# Reshaping a minibinder for a toxin-antitoxin protein, one swap at a time

The target is a component of a toxin-antitoxin plasmid stabilization module from Micromonosporaceae, or possibly one domain of it.

Target sequence: MGKRVARDEFLSLPEAGQAALHDLFTRYENGRERAGEVEPVKDTDLWEFRVQVGTNPFRAYFFKDGPKYVIVVVCTYKNQRKMSKTDKSTARRRMASWRAQGVD

The binder is an 89-residue helical miniprotein that starts as: MSERERERERERERERERESPAGIRRSLRALRRSLRLIDEFVRAVVGQDLSFSELLRGWESYASAQGVSSSYFTYILREGWTALKRAAR

Here is the predicted structure of the unmutated complex.
Amino acid sequence: MGKRVARDEFLSLPEAGQAALHDLFTRYENGRERAGEVEPVKDTDLWEFRVQVGTNPFRAYFFKDGPKYVIVVVCTYKNQRKMSKTDKSTARRRMASWRAQGVD
Amino acid sequence: MSERERERERERERERERESPAGIRRSLRALRRSLRLIDEFVRAVVGQDLSFSELLRGWESYASAQGVSSSYFTYILREGWTALKRAAR
């Protein structure tokens, strides 16, 4: 399988970005995210984890699967204000693939 | 300096520590240990006919015994499980 997956995207981020997102995941899990760190993506089922290390913005896009599970579908560190059209298309495709995987 | 100012200073210091090179390395070690444990868990249960819910409950129990958080690695756990199920067919 030669497909890129969200795990590969996360692990290819600079180490500072991995650390910062990991710390945000932990804060979110404990209900301690800071203002602006977790935001909905307008007109989608997606949410955005937002961190910054120096001048480098890092983003992880996710959806919720039930009340408990957080499914990260895209990780990026592009310098951008809004989710790109390409990343949005990728996130939607991966979300659909995740939801279908309960059916073999 | 007031007690409120001292508390705000302590919080700022804790934030700086997390962003230091040593803090970053500590966070990365914790992350990489969690990823390794996920892979080990998935391999340990390969061949069992588990639903994803059963897999998650098992992972939560295993992670707790190992002293790591279980809740935000669900995407990595399912990707690993799906890959193993596909290979077993």

The site spans helices and strands of the target. It combines aromatic and aliphatic residues, including F10, F25, Y69, I71 and W98, with charged ones such as R7, E29, R34 and K68.

Each design makes one swap in the running best. All structures and binding outcomes here are computed predictions, not laboratory measurements.

## 1. What does E79W do?

Binder E79, in helix 4, rests against target V5. Tryptophan replaces its charge with a large ring.

Result: The swap is predicted to be harmless, and the starting design remains the running best. W79 touches target V5, A6 and R7, but binder Y75 loses target A6, so gains and losses may cancel.

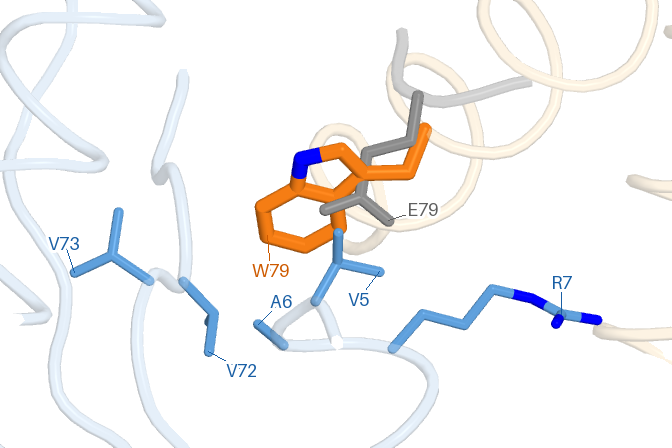
E79W, with the old side chain in gray, the new one in orange, and target V5, A6, R7, V72 and V73 in blue. Dashes in these pictures mark polar contacts in a single prediction; the text follows the consensus of the predictions, so the two can differ.

## 2. How does A83E fare?

Farther along helix 4, binder A83 has no lasting contact with the target.

Result: Glutamate is predicted to be very helpful, and A83E enters the running best. E83 lies against target K3, while binder L35 reaches target L11 and binder D39 forms a salt bridge with target R4. An acid may suit the target's positively charged N-terminal stretch, although E83 forms no salt bridge itself.

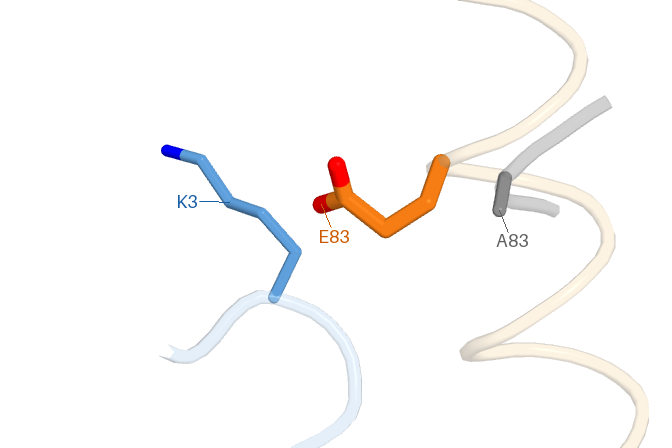
A83E beside target K3.

## 3. What happens with E11L?

Binder E11, in helix 1, forms a salt bridge with target R34. Leucine is uncharged and hydrophobic.

Result: The change is predicted to be harmless, but is not kept. L11 has no steady partner on the target, which suggests that the bridge contributes little.

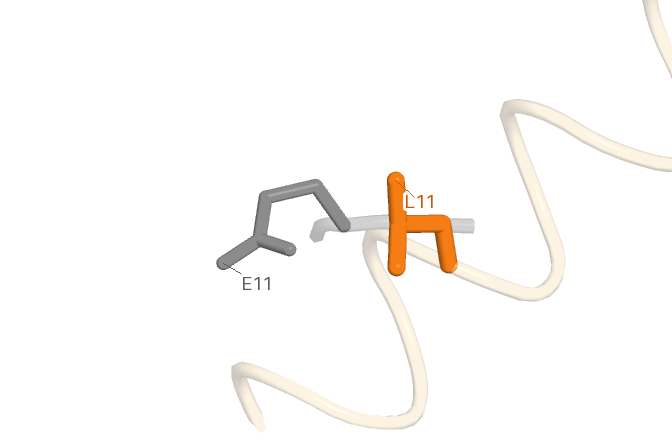
E11L, with the old binder overlaid on the new pose and no target residue near enough to draw.

## 4. And with E11Q?

Glutamine keeps the shape of binder E11 but removes the charge that pairs with target R34.

Result: This too is predicted to be harmless, and the running best stands. The bridge disappears again. Exposed charge pairs often add little because water competes for both partners, which could explain both swaps.

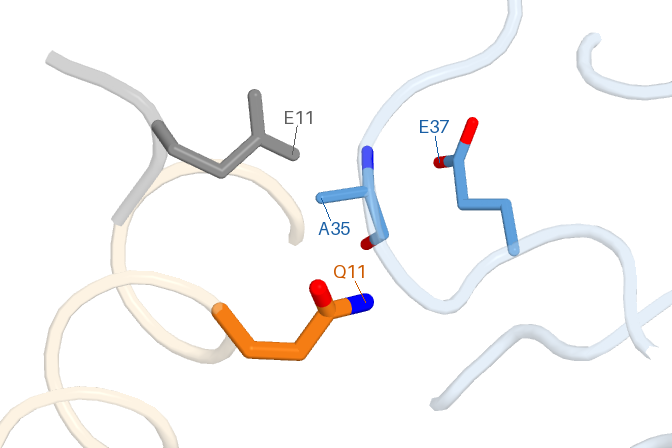
E11Q near target A35 and E37, with the old binder overlaid on the new pose.

## 5. What does E79D change?

In the running best, binder E79 now lies along target K3 through A6 and hydrogen bonds to the backbone of target V5, A6 and R7. Aspartate is one carbon shorter.

Result: Shortening is predicted to be harmful, so E79 stays. Of the three backbone bonds, D79 retains only the one to target R7. Glutamate probably has the reach to cap the start of this target helix, where backbone NH groups need partners.

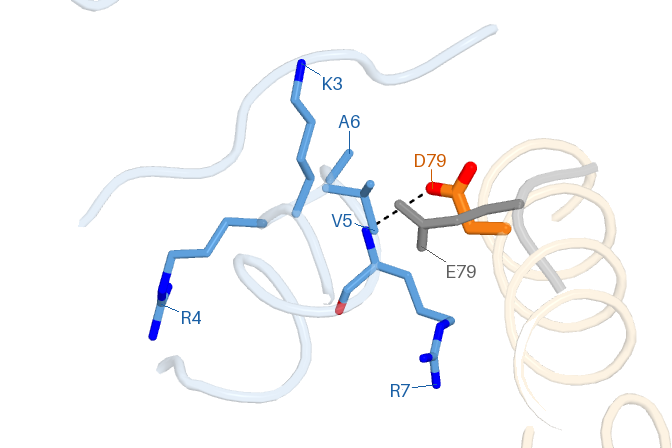
E79D alongside target residues K3 through R7.

## 6. What about E79V?

Valine puts a small, branched hydrocarbon where binder E79 bonds to the backbone of target V5, A6 and R7.

Result: This swap is predicted to be very harmful and is dropped. V79 makes no steady target contact, and its side chain cannot accept hydrogen bonds. Tryptophan may have been tolerated because it offered packing, and because E79 lacked those bonds before A83E.

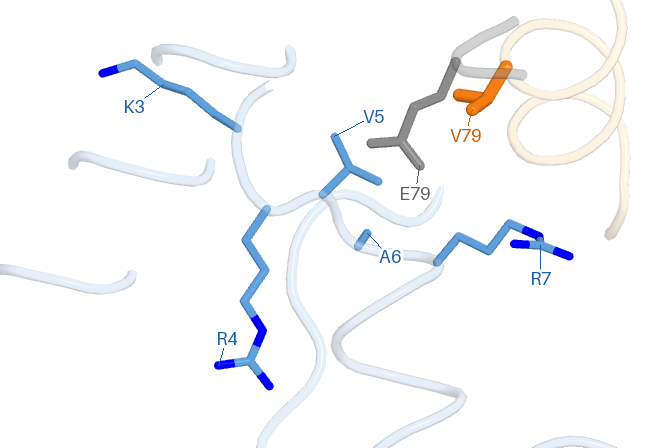
E79V with target K3, R4, V5, A6 and R7.

## 7. How does S27W play out?

Binder S27 is a small helix 2 residue that touches target A19.

Result: The much larger tryptophan is predicted to be harmless, leaving the running best unchanged. W27 spreads over target A19, H22, D23 and T26, while binder L56 loses target Y69 and V103. The added surface may merely offset packing lost elsewhere.

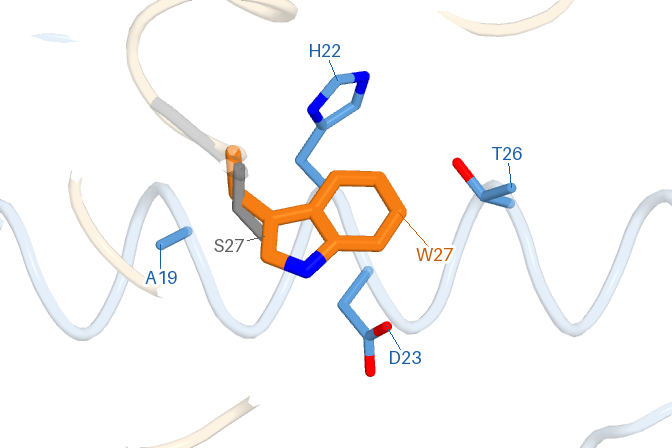
S27W with target A19, H22, D23 and T26.

## 8. What comes of S34I?

Binder S34, also in helix 2, has no consistent target partner. Isoleucine is larger and nonpolar.

Result: S34I is predicted to be helpful and joins A83E in the running best. I34 only grazes target H22, so direct contact hardly explains the gain. The effect may be indirect, since binder I24 now meets target A16 and binder R78 hydrogen bonds to target Q101.

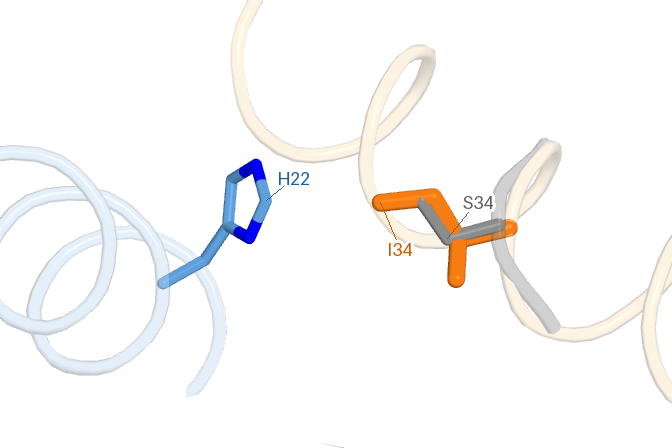
S34I near target H22.

## 9. What does Y72I do?

Binder Y72, in the loop before helix 4, nestles among target F25, Y28, E29, F49, V70 and V72. It also hydrogen bonds to the backbone of target E29.

Result: Isoleucine is predicted to be harmful, and tyrosine stays. I72 misses target Y28 and V72, and binder T74 and Y75 both lose target W98. In this version of the binder, the ring may help position its neighbors.

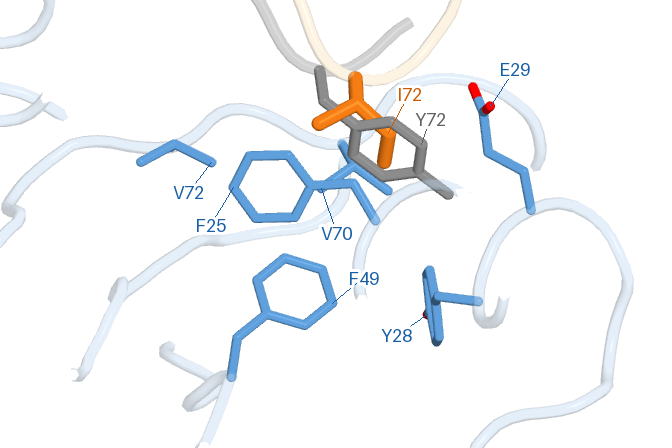
Y72I among target F25, Y28, E29, F49, V70 and V72.

## 10. And Y72S?

Serine keeps a hydroxyl at binder position 72 but removes the ring that sits in the pocket around target F25.

Result: The prediction is that this is very harmful, so it is set aside. S72 hydrogen bonds to target E29 but packs only against target F25. At this stage, polar bonds apparently cannot replace the lost packing.

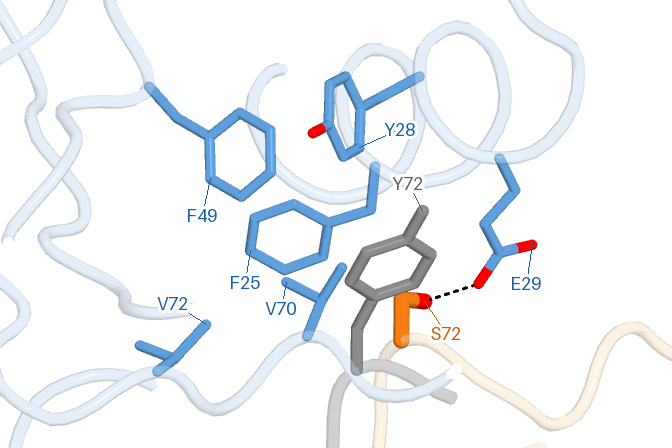
Y72S with target F25, Y28, E29, F49, V70 and V72.

## 11. What happens with E60I?

Binder E60, in helix 3, makes a salt bridge with target K68 and a hydrogen bond with target Y69.

Result: Isoleucine is predicted to be harmless, though it is not carried forward. I60 just brushes target K68. The polar contacts may be dispensable, or new packing, such as binder F52 against target Q101, may compensate.

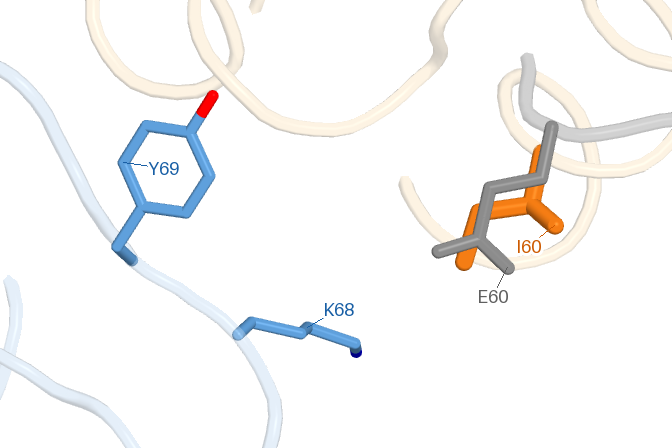
E60I beside target K68 and Y69.

## 12. How does S27E fare?

Binder S27 currently touches target A19 and hydrogen bonds to target D23. Glutamate adds length and negative charge.

Result: The swap is predicted to be neutral, and serine stays. E27 gains a hydrogen bond to target H22 but sits near the like charge of target D23, plausibly an even trade.

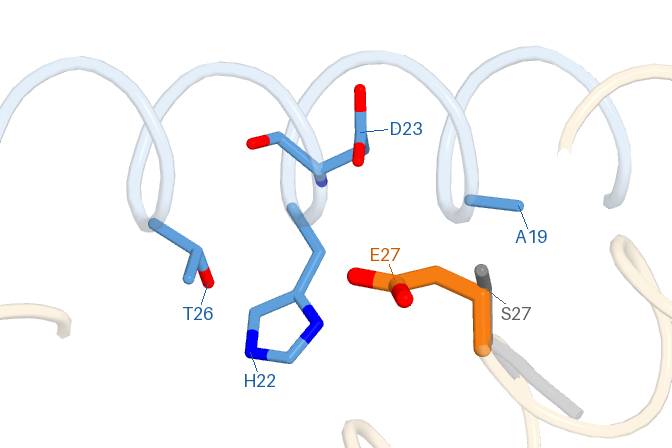
S27E with target A19, H22, D23 and T26.

## 13. What does E79D do alongside S34I?

With S34I in place, binder E79 still bonds to the backbone of target V5, A6 and R7. Aspartate again shortens it.

Result: This time the swap is predicted to be very harmful, and E79 is retained. D79 touches only target R4 and makes none of the three bonds. Charge alone seems insufficient without the length to place it.

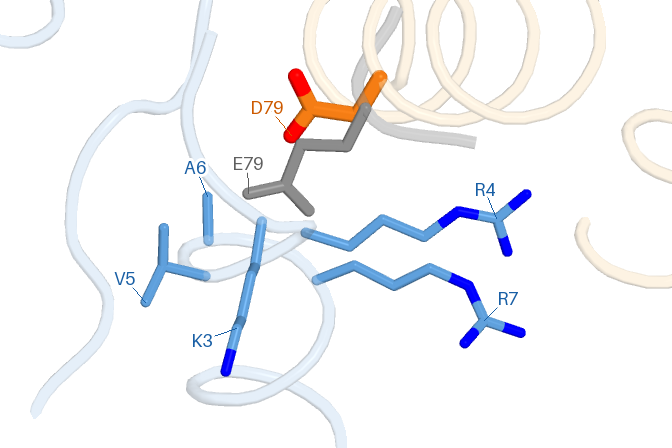
E79D next to target residues K3 through R7.

## 14. What about R78P?

Binder R78, in helix 4, leans on target W98 and Q101. It hydrogen bonds to the latter and to the backbone of target S97.

Result: Proline is predicted to be harmful and is not adopted. P78 holds none of these contacts. Lacking a backbone NH, it may also distort the helix right beside binder E79, and this design cannot separate the two effects.

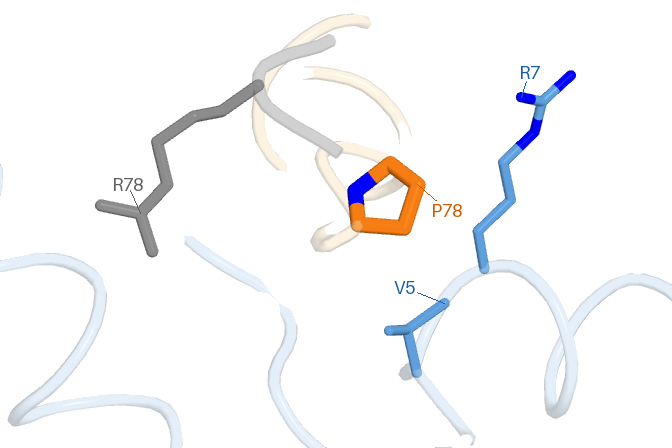
R78P near target V5 and R7, with the old binder overlaid on the new pose.

## 15. What does T74L change?

At the start of helix 4, binder T74 touches target W98. Leucine is longer and has no hydroxyl.

Result: T74L is predicted to be helpful, giving a new running best. L74 contacts target Y69 and I71 as well as W98. It probably covers this hydrophobic patch more fully than threonine, and leucine generally suits helices better.

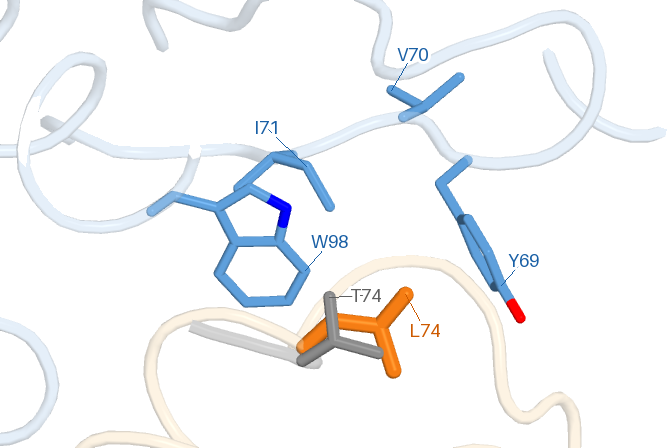
T74L with target Y69, V70, I71 and W98.

## 16. How does E15W play out?

The binder's E15, in helix 1, forms a salt bridge with target R34.

Result: Tryptophan here is predicted to be harmless, and the running best holds. W15 lies against target R27 and R34. Aromatic rings pack well on arginine, which may make up for the lost bridge.

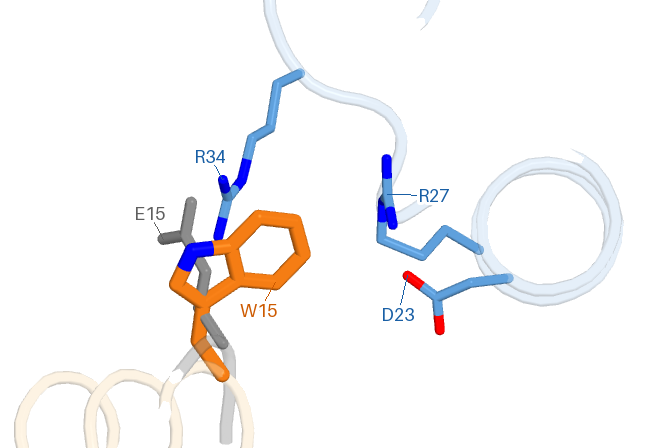
Binder swap E15W with target D23, R27 and R34.

## 17. What comes of Y72T?

Binder Y72 now contacts target F25, Y28, E29 and V70. Threonine is small, branched and polar.

Result: The swap is predicted to be harmless, but is not kept. T72 only skims target H22 and F25, so its contacts do not explain why it is tolerated when isoleucine and serine were not. Perhaps binder L74, absent from those designs, reduces reliance on the ring.

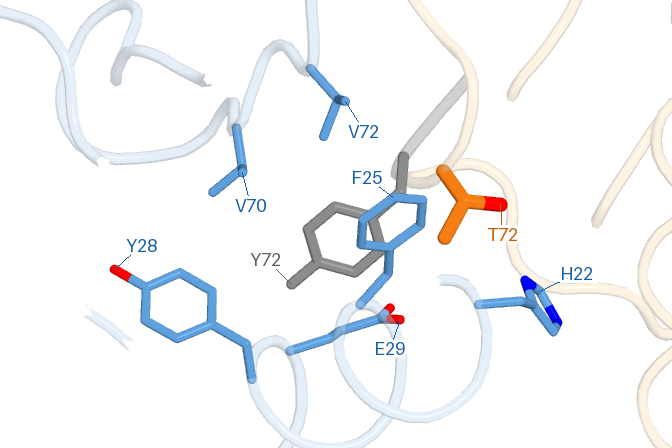
Y72T among target H22, F25, Y28, E29, V70 and V72.

## The overall best design

Design 15, carrying A83E, S34I and T74L, is the overall best. It is predicted to be far better than the start, and its interface is modelled with confidence.

Final sequence: MSERERERERERERERERESPAGIRRSLRALRRILRLIDEFVRAVVGQDLSFSELLRGWESYASAQGVSSSYFLYILREGWTELKRAAR

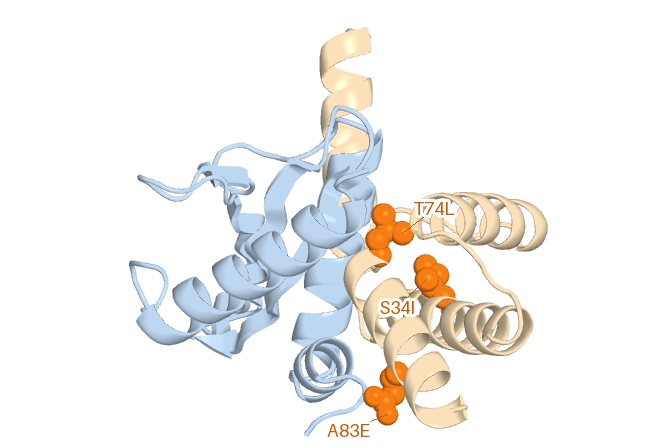
The final complex, with the target in pale blue, the binder in pale orange, and the side chains changed by S34I, T74L and A83E as orange spheres.

## What this target wants from a binder

The predictions favor an interface built around binder helix 4. That means glutamate at 79 to reach the backbone of target V5 through R7, leucine at 74 to cover target Y69, I71 and W98, and arginine at 78 beside target S97 and W98. They also favor glutamate at binder position 83 and isoleucine at 34, possibly for indirect reasons, since neither holds a steady target contact in the final complex.

Tyrosine is the safest choice at binder position 72, facing target F25, although threonine is tolerated alongside L74. Binder L31, L35 and F73 supply hydrophobic packing around target F10, but were never varied.

Binder positions 11, 15, 27 and 60 accept the swaps tried with no predicted gain, even when contacts are added. The changes to avoid, by these predictions, are aspartate or valine at 79, proline at 78, and serine or isoleucine at 72.